Biochemist: The target is zebrafish 8-oxo-dGDP phosphatase NUDT18: MDSQSSILEENLEKILRGEGLEFDSVAEQVDPVTLRKNVCYIVGAVIFNSKEEVLMVQEAKRECYGRWYLPAGRMEECESILEALQREVREEAGIDCQPITLLLVQEQGPRWVRFIFLAEETGGSLKTTAEADDESLQAHWWDRKSPLPLRAHDILSLIDAGLKYRRNPWFPVTQPVDFPCHVVCQRLFLTFISSRADADDRLWLLMSNNNTSHHPRLPIVVSFRTYISKAVSKLIEDCMPSSYISVHIRGILGVQHNGRIPGKTDGICFNTLVLLENTEEGAEIGSPPSLETDCYRWQEVTNQGLKAKIIERIKDGSVLPFQSL

The starting nanobody is: QVQLQESGGGLVQAGGSLRLSCTTSGRTFSSYAFSWFRQAPGEEREFVGAISWSGGSTDYADSVKGRFTISRDNAKNTFYLQMNSLKTEDTAVYYCAAGSSPDYLSEYWDELTLYDYWGQGTQVTVSS

A model of the two together, with the target as the first chain:
């Protein structure tokens, strides 16, 4: 294989390990997003003690005063996602924490995103009522059985996600990595598997035909003013207009964000794993769908070790789940 | 799709009252939040207040608490902004907006990014 193939394979391995890649400029001129102006990021924490009790905070906000919820809040300017998480847990619960992994990414509206983490207590002391403020009234460990007036029941599924992860962890863990990004976008790990009855599966990746780069690159789709899942579907409809293609967003391999320069690095790049399936009758298909554009091309993954890793991620579901609310 | 149309703007003297209406059409769901924002010339769009589809949850900007009230009439597919004790700094174009946001996310209803659908706006002018 030539040096371009070796570089591609190295980059694919980095993404699979959750390390991320430097974010290149998109081909088009796209204005940077700005935190609290056209994007809103929320962090939330699931933290268990040694008894598997979950950390809960009592809300101070008038409309839900005295009801209980997970520690959660808005990311502020110049913060990383992990810094925002640690700050919110400290402010609301008095607890220092170390993030373990993202459990779930949720989205609502054009650019509202919530990051739910599993984390562990590393210090601090539970906030008491003597320390009540506008952030929260107090914090407690909840045994998940005793009656507790919850602000909302959506958190029960989030707590359950944390318990499920503890029983069956995926690896590598998924945490945000420190790379600047000026837009909300997805780098697509977009796969097609060609199945034959009498042979091993063949694996194809969609690659960008970028004339400004010496290296093959994964496609980037900007998600401005639309949901993450719709942006992927639109790319596929534009370049593969066929009613026989089924699009499966398997999950997120990584999250890239920096936040250091307000209005310039407030974006997020999701490294998104996508599987295409051909639903056409006649069964076996030897080649990926035809492309109606020269902006992209199919690249077969011929390195057997790399192919096996990618197929395992697709089939085992060892990826960060994603939910549109 | 949801379509929004504001009405009820106009000129009013300081200390007076005005009621804005926002009529909704198209498909709406129980998880929608409905809001009012305003924008004075040369300034950014500012949150005023929001209400759930059911009318059971509300939120208001600090600058209007106690003076403004949001309400709904689901039979008419309309929500209202009752503005009392108006001040000259309340002069702005008022916009209604709607987006998918369940009640348990009400603390985030002041974010512009949550709203998919916007009206065209109605002018409110408060004279001294």
């Amino acid at each position: 294989m030539d040096s371009q193939s070796s570089i591609l394979e190295e980059n694919l391995e980095k993404i699979l390990r959750g390390e991320g890649l430097e974010f290149d400029s998109v081909a088009e001129q796209v204005d940077p997003v700005t935190l609290r102006k056209n994007v809103c990021y929320i962090v939330g924490a699931v933290i268990f003690n040694s008894k598997e009790e979950v950390l809960m905070v009592q809300e101070a906000k008038r409309e839900c005063y005295g009801r209980w919820y997970l520690p959660a809040g808005r990311m502020e300017e110049c913060e990383s996602i992990l810094e925002a998480l640690q700050r919110e847990v400290r402010e609301e619960a008095g607890i220092d924490c170390q993030p373990i992994t993202l459990l779930l990414v949720q989205e609502q509206g054009p650019r509202w995103v919530r990051f739910i983490f599993l984390a562990e207590e590393t210090g601090g002391s539970l906030k008491t009522t003597a320390e009540a403020d506008d952030e929260s009234l107090q914090a407690h460990w909840w045994d998940r059985k005793s009656p507790l007036p919850l602000r909302a029941h959506d958190i029960l599924s989030l707590i359950d996600a944390g318990l499920k992860y503890r029983r069956n962890p995926w690896f590598p863990v998924t945490q945000p990595v420190d790379f600047p990004c000026h837009v909300v976008c997805q780098r697509l790990f977009l796969t097609f598997i060609s199945s034959r009855a009498d042979a091993d599966d063949r694996l194809w990746l969609l690659m960008s035909n970028n004339n400004t780069s010496h290296h093959p690159r994964l496609p980037i789709v900007v998600s401005f003013r639309t949901y993450i899942s719709k942006a992927v579907s639109k790319l596929i409809e534009d370049c593969m207009p066929s009613s026989y293609i089924s699009v499966h967003i398997r999950g997120i391999l990584g999250v890239q964000h920096n936040g250091r320069i307000p209005g310039k690095t407030d974006g997020i790049c999701f490294n998104t794993l996508v599987l295409l399936e051909n639903t056409e009758e006649g069964a076996e298909i030897g080649s990926p769908p035809s492309l109606e554009t020269d902006c992209y091309r199919w690249q077969e993954v011929t390195n057997q070790g790399l192919k096996a890793k990618i197929i395992e991620r697709i089939k085992d579901g060892s990826v960060l789940p994603f939910q549109s609310l | 799709q949801v379509q929004l149309q504001e009405s009820g703007g106009g000129l009013v003297q300081a200390g007076g009252s005005l009621r804005l209406s926002c009529t909704t059409s198209g498909r709406t769901f129980s998880s929608y939040a409905f809001s009012w924002f305003r924008q004075a010339p040369g300034e950014e769009r500012e949150f005023v207040g929001a209400i759930s589809w059911s009318g059971g949850s509300t939120d208001y900007a600090d600058s209007v608490k106690g003076r403004f009230t949001i309400s709904r009439d689901n039979a008419k597919n309309t929500f209202y902004l009752q503005m009392n004790s108006l001040k000259t700094e309340d002069t702005a174009v008022y916009y209604c907006a709607a987006g998918s946001s369940p009640d348990y996310l009400s603390e985030y209803w002041d974010e512009l990014t949550l709203y998919d659908y916007w009206g065209q706006g109605t002018q409110v002018t408060v004279s001294s």

Nothing here has been made or tested; structures and outcomes alike are predictions.

Does the binder mutant p.Ser57Lys, p.Asp59Tyr, p.Leu114Ala raise, lower or preserve binding?

Structural biologist: It lowers predicted binding, so the starting design remains our baseline. Positions 57 and 59 lie in CDR2, and 114 in CDR3. Neither design can be placed reliably on the target, so contacts offer no explanation.

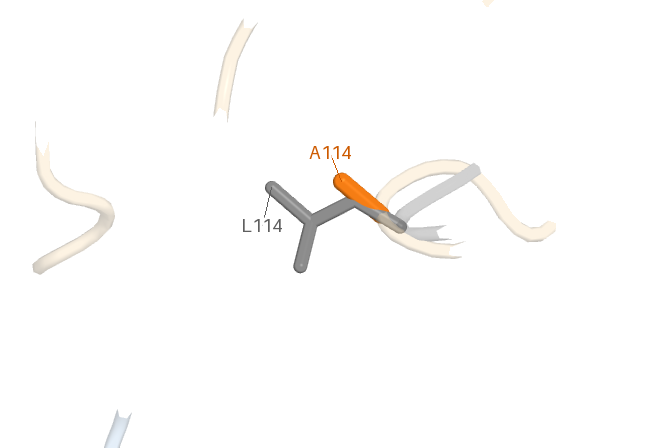
Binder p.Leu114Ala, old binder overlaid on the new pose, with the old side chain gray and the new orange; target residues, otherwise blue, are too distant to appear. Dashes in these pictures mark polar contacts in a single prediction; the description keeps to bonds found in a majority of the models.

Biochemist: Should I worry about p.Ser101Asn with p.Tyr108Met, both in CDR3?

Structural biologist: Yes, binding is predicted to worsen, and the baseline stays. A hydroxyl gives way to an amide and an aromatic ring to a flexible chain, but there is still no trustworthy complex to interpret.

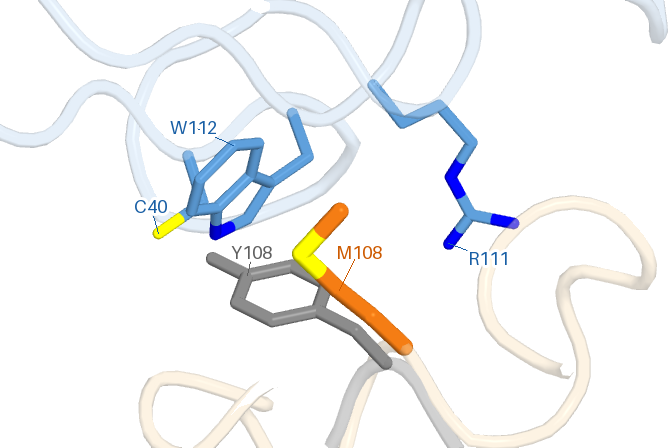
Binder p.Tyr108Met, old binder overlaid on the new pose, near target Cys40, Arg111 and Trp112.

Biochemist: True or false: p.Trp53Gly with p.Asp59Tyr, in CDR2, would boost affinity.

Structural biologist: True, predicted affinity goes up, and this becomes the baseline. A credible binding mode appears, although binder Gly53 makes no consistent contact and Tyr59 only grazes target Glu63. Removing a bulky ring or a negative charge might help, but neither substitution can take the credit alone.

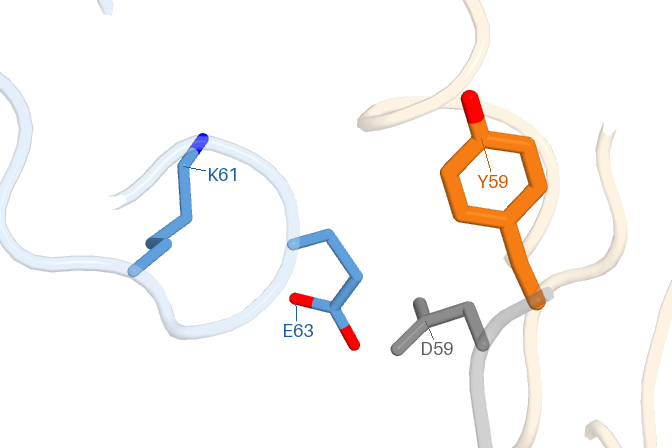
Binder p.Asp59Tyr near target Lys61 and Glu63.

Biochemist: How would you characterise p.Ser101Thr with p.Tyr108Met?

Structural biologist: Severely impaired binding in the model, so we keep neither. In the baseline, binder Ser101 rests against target Gln108, and binder Tyr108 against target Ile42, Arg74 and Trp112. The mutant has no dependable placement. Methionine may poorly replace that broad ring, or threonine's extra methyl may crowd the loop.

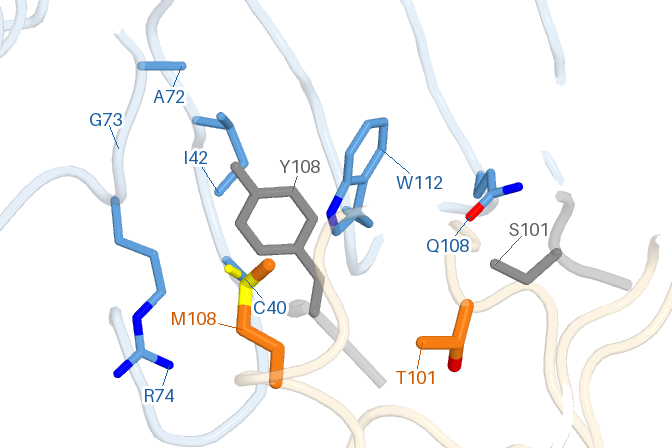
Binder p.Tyr108Met and p.Ser101Thr among target residues including Ile42, Arg74, Gln108 and Trp112.

Biochemist: Does p.Ser100Arg, in CDR3, raise, lower or preserve binding?

Structural biologist: It roughly preserves predicted binding, leaving the baseline unchanged. Both residues hydrogen-bond to target Gln108 through the backbone, which may explain why the side chain matters little. Elsewhere, small packing changes accompany the loss of binder Lys65's salt bridge to target Glu63.

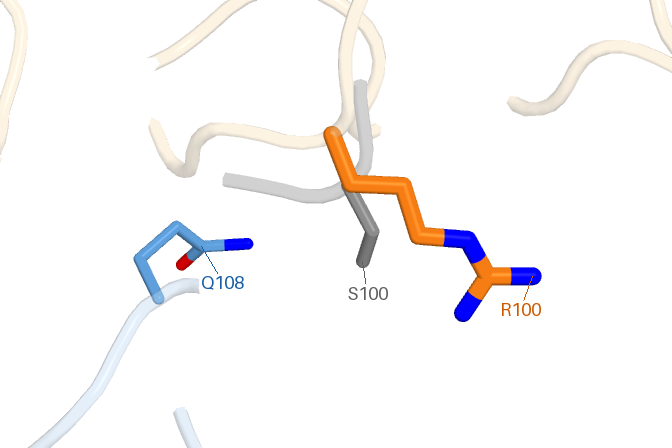
Binder p.Ser100Arg beside target Gln108.

Biochemist: Is p.Leu114Ser any cause for concern?

Structural biologist: Yes, binding is predicted to worsen sharply, so leucine stays. Binder Leu114 lies against target Gln108 and Trp112, whereas with serine the whole arrangement becomes uncertain. A small polar side chain probably cannot supply the hydrophobic cover that suits the target's tryptophan.

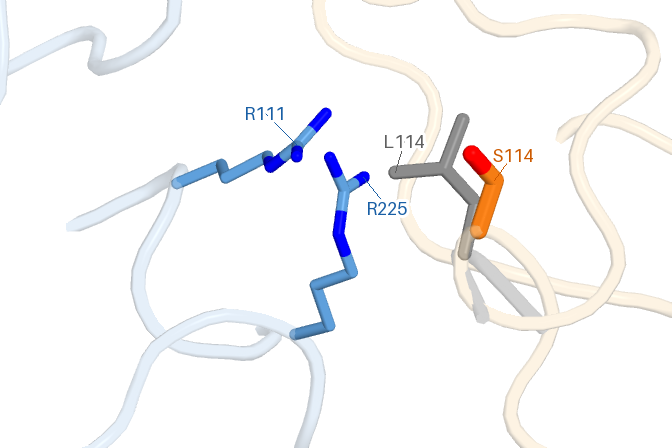
Binder p.Leu114Ser, old binder overlaid on the new pose, near target Arg111 and Arg225.

Biochemist: True or false: p.Tyr59Asp with p.Asp103Glu would increase affinity.

Structural biologist: False; computed affinity stays about level, and the baseline stands. Binder Asp59 puts a negative charge near target Glu63, while CDR3 position 103 has no persistent contact with either acid. Binder Lys65 loses its salt bridge, but new hydrogen bonds to target Gln108 and Arg151 may compensate.

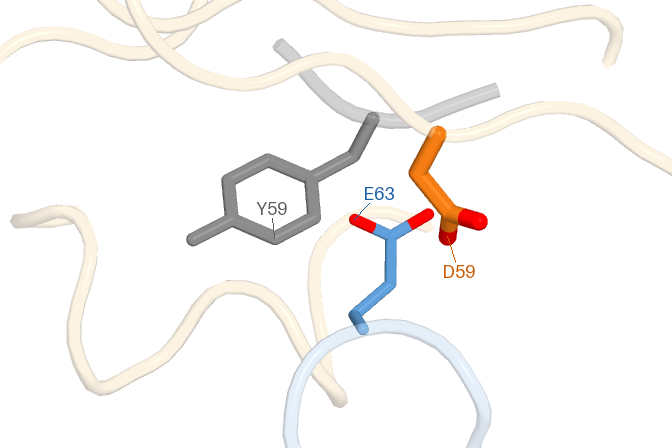
Binder p.Tyr59Asp beside target Glu63.

Biochemist: Characterise the outcome of p.Tyr104Trp with p.Thr113Ile, both in CDR3.

Structural biologist: Improved predicted binding, and a new baseline. Binder Tyr104 leans on target Asp154, whereas tryptophan reaches target Ile42, Gln106, Gln108, Trp112, Val113, Arg114 and Leu325. Binder Ile113 keeps threonine's contacts with target Asn38 and Val39, adding Lys37, Arg111 and Trp112. Binder Asp116 also gains a salt bridge to target Arg111, though a few contacts elsewhere disappear. Larger, more hydrophobic side chains seem to fill this surface better, but their separate contributions are unknown.

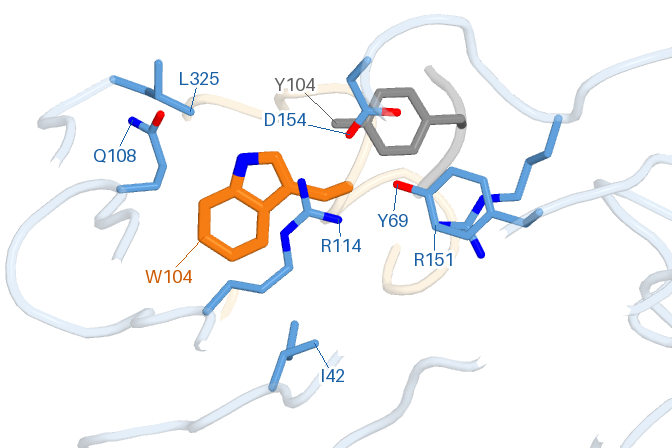
Binder p.Tyr104Trp, old binder overlaid on the new pose, among target residues including Ile42, Gln108, Arg114, Asp154 and Leu325.

Biochemist: Does p.Glu107Tyr, in CDR3, strengthen, weaken or preserve binding?

Structural biologist: It weakens modelled binding, so we leave it out. Binder Glu107 forms a salt bridge with target Arg151, despite sitting near target Glu59. Tyrosine contacts target Lys61, Cys64 and Arg151 and makes a backbone hydrogen bond to Lys61. Here, those additions apparently fail to repay the lost charge pairing.

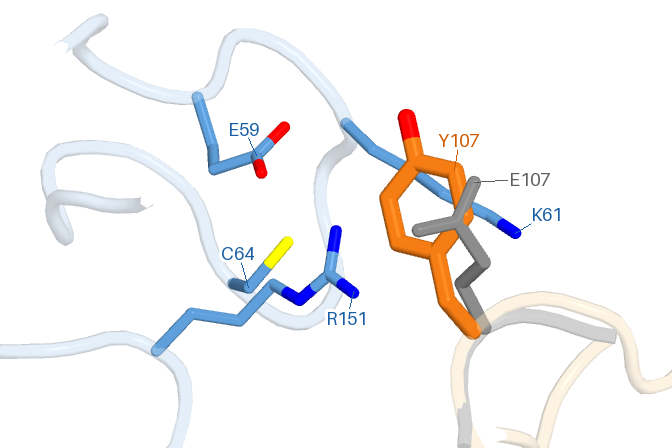
Binder p.Glu107Tyr with target Glu59, Lys61, Cys64 and Arg151.

Biochemist: Should I be uneasy about p.Trp104Gln with p.Asp116Trp?

Structural biologist: Yes, binding is expected to be far worse, and the baseline holds. The mutant has no reliable orientation on the target. It gives up both binder Trp104's extensive packing and binder Asp116's salt bridge to target Arg111, and either loss could be responsible.

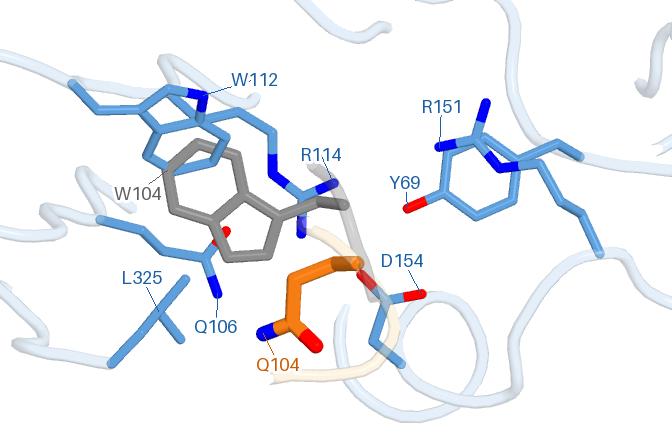
Binder p.Trp104Gln among target residues including Gln106, Trp112, Arg114 and Leu325.

Biochemist: True or false: combining p.Tyr59Asp, p.Leu105Ile and p.Glu107Tyr would boost affinity.

Structural biologist: False; predicted affinity goes down, so none carries forward. Binder Asp59 gains a salt bridge to target Arg62 but sits beside the like-charged Glu63. In CDR3, Ile105 retains leucine's contact with target Trp112 and loses Gln108. The binder's salt bridges to target Arg151 and Arg111 also vanish, which may outweigh the gains.

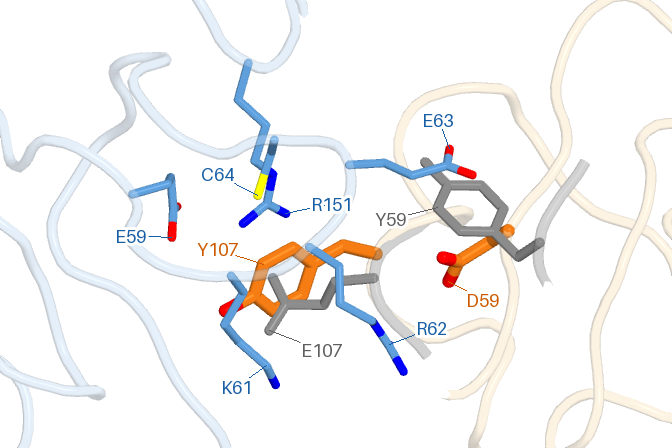
Binder p.Glu107Tyr and p.Tyr59Asp among target residues including Lys61, Arg62, Glu63 and Arg151.

Biochemist: How would you describe p.Ser100Arg with p.Glu107Tyr?

Structural biologist: Essentially unchanged binding in the prediction, so the baseline remains. Binder Arg100 trades serine's hydrogen bond to target Gln108 for packing, and Tyr107 again forfeits the salt bridge. Binder Trp109 now touches target Lys61 and Glu63, and binder Tyr115 makes a backbone hydrogen bond to target Arg111. These gains may offset the cost of tyrosine alone.

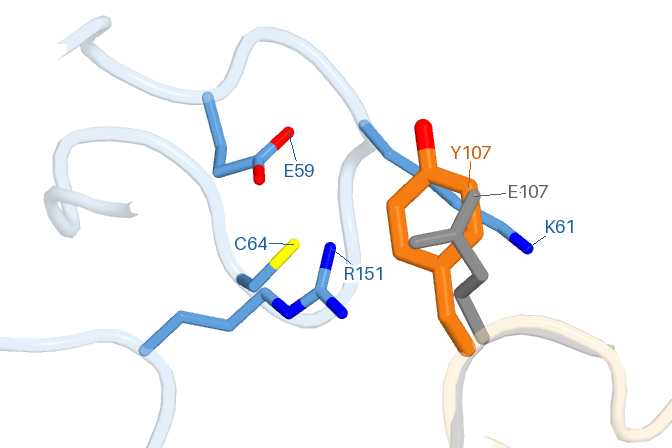
Binder p.Glu107Tyr near target Glu59, Lys61, Cys64 and Arg151.

Biochemist: Does p.Lys87Arg with p.Ser100Arg raise, lower or preserve binding?

Structural biologist: It raises predicted binding slightly, and both join the baseline. Framework position 87 has no lasting target contact before or after. Binder Arg100 again lies against target Gln108 in place of serine's hydrogen bond. The contacts don't clearly explain this small gain.

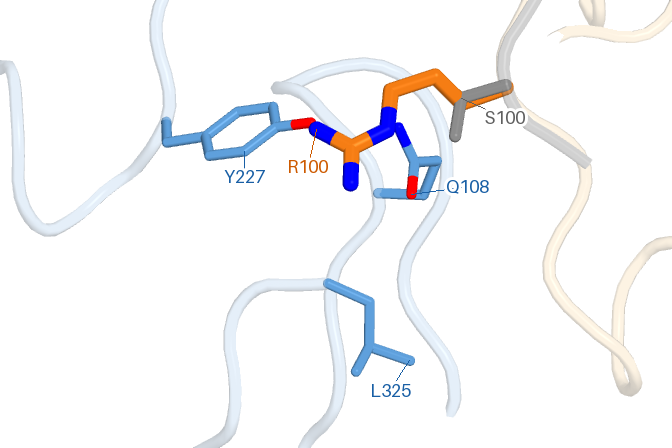
Binder p.Ser100Arg with target Gln108, Tyr227 and Leu325.

Biochemist: Need I worry about p.Asp103Glu by itself?

Structural biologist: Yes, predicted binding worsens, so aspartate stays. Binder Asp103 now touches target Ala152 and Asp154. Glutamate loses the packing against Asp154 while remaining near its negative charge, and binder Trp104 loses contact with target Gln106 and Val113. The extra methylene may unsettle the neighbouring tryptophan in this baseline.

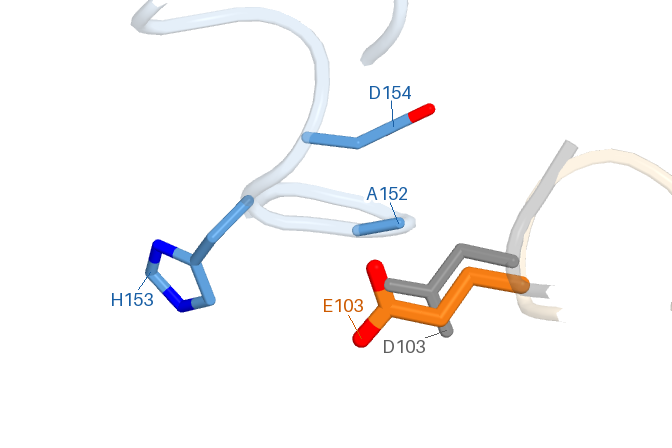
Binder p.Asp103Glu beside target Ala152, His153 and Asp154.

Biochemist: True or false: p.Tyr59Asp alone would improve affinity.

Structural biologist: False; computed affinity stays about level, and we retain tyrosine. Packing against target Glu63 gives way to neighbouring negative charges. Binder Glu107 loses its salt bridge to target Lys61, while contacts with target Arg62, Arg74 and Leu325 appear. Position 59 seems to contribute little here.

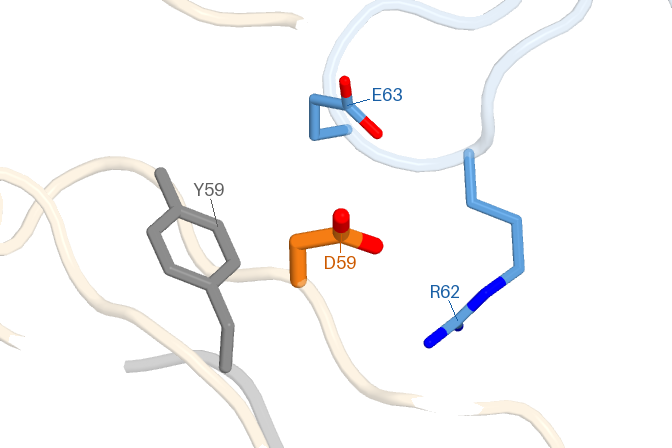
Binder p.Tyr59Asp near target Arg62 and Glu63.

Biochemist: Which design comes out best overall?

Structural biologist: The one carrying p.Trp53Gly, p.Asp59Tyr, p.Lys87Arg, p.Ser100Arg, p.Tyr104Trp and p.Thr113Ile: QVQLQESGGGLVQAGGSLRLSCTTSGRTFSSYAFSWFRQAPGEEREFVGAISGSGGSTYYADSVKGRFTISRDNAKNTFYLQMNSLRTEDTAVYYCAAGRSPDWLSEYWDELILYDYWGQGTQVTVSS

It is predicted to bind far better than the start, with moderate confidence in the interface.

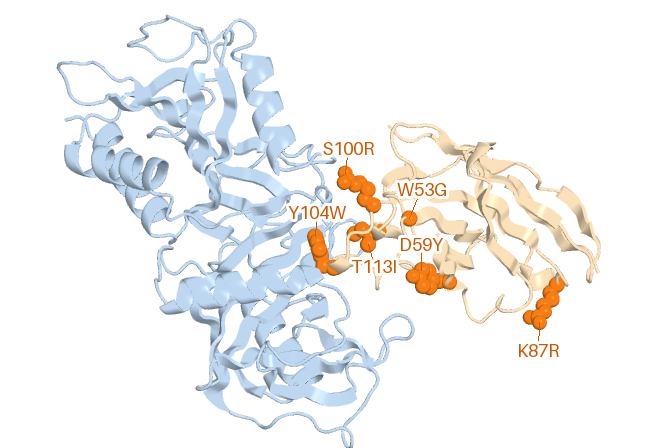
The final complex, with the target pale blue, the binder pale orange and side chains differing from the start as orange spheres.

Biochemist: So what does this target want from a binder?

Structural biologist: The predictions favor a hydrophobic CDR3 surface around target Ile42, Gln108 and Trp112. On the binder, that means tryptophan at 104, tyrosine at 108, leucines at 105 and 114, and isoleucine at 113, although only Leu114 is examined alone. Around them, binder acids meet the target's positive charges: Glu107 with target Lys61 and Arg151, Glu111 with target Arg74, and Asp116 with target Arg111.

Binder position 103 favors the shorter aspartate, while 59 tolerates tyrosine or aspartate, and 100 serine or arginine. The predictions argue against small or polar replacements in the hydrophobic cluster, and against giving up a salt bridge merely to add aromatic contacts.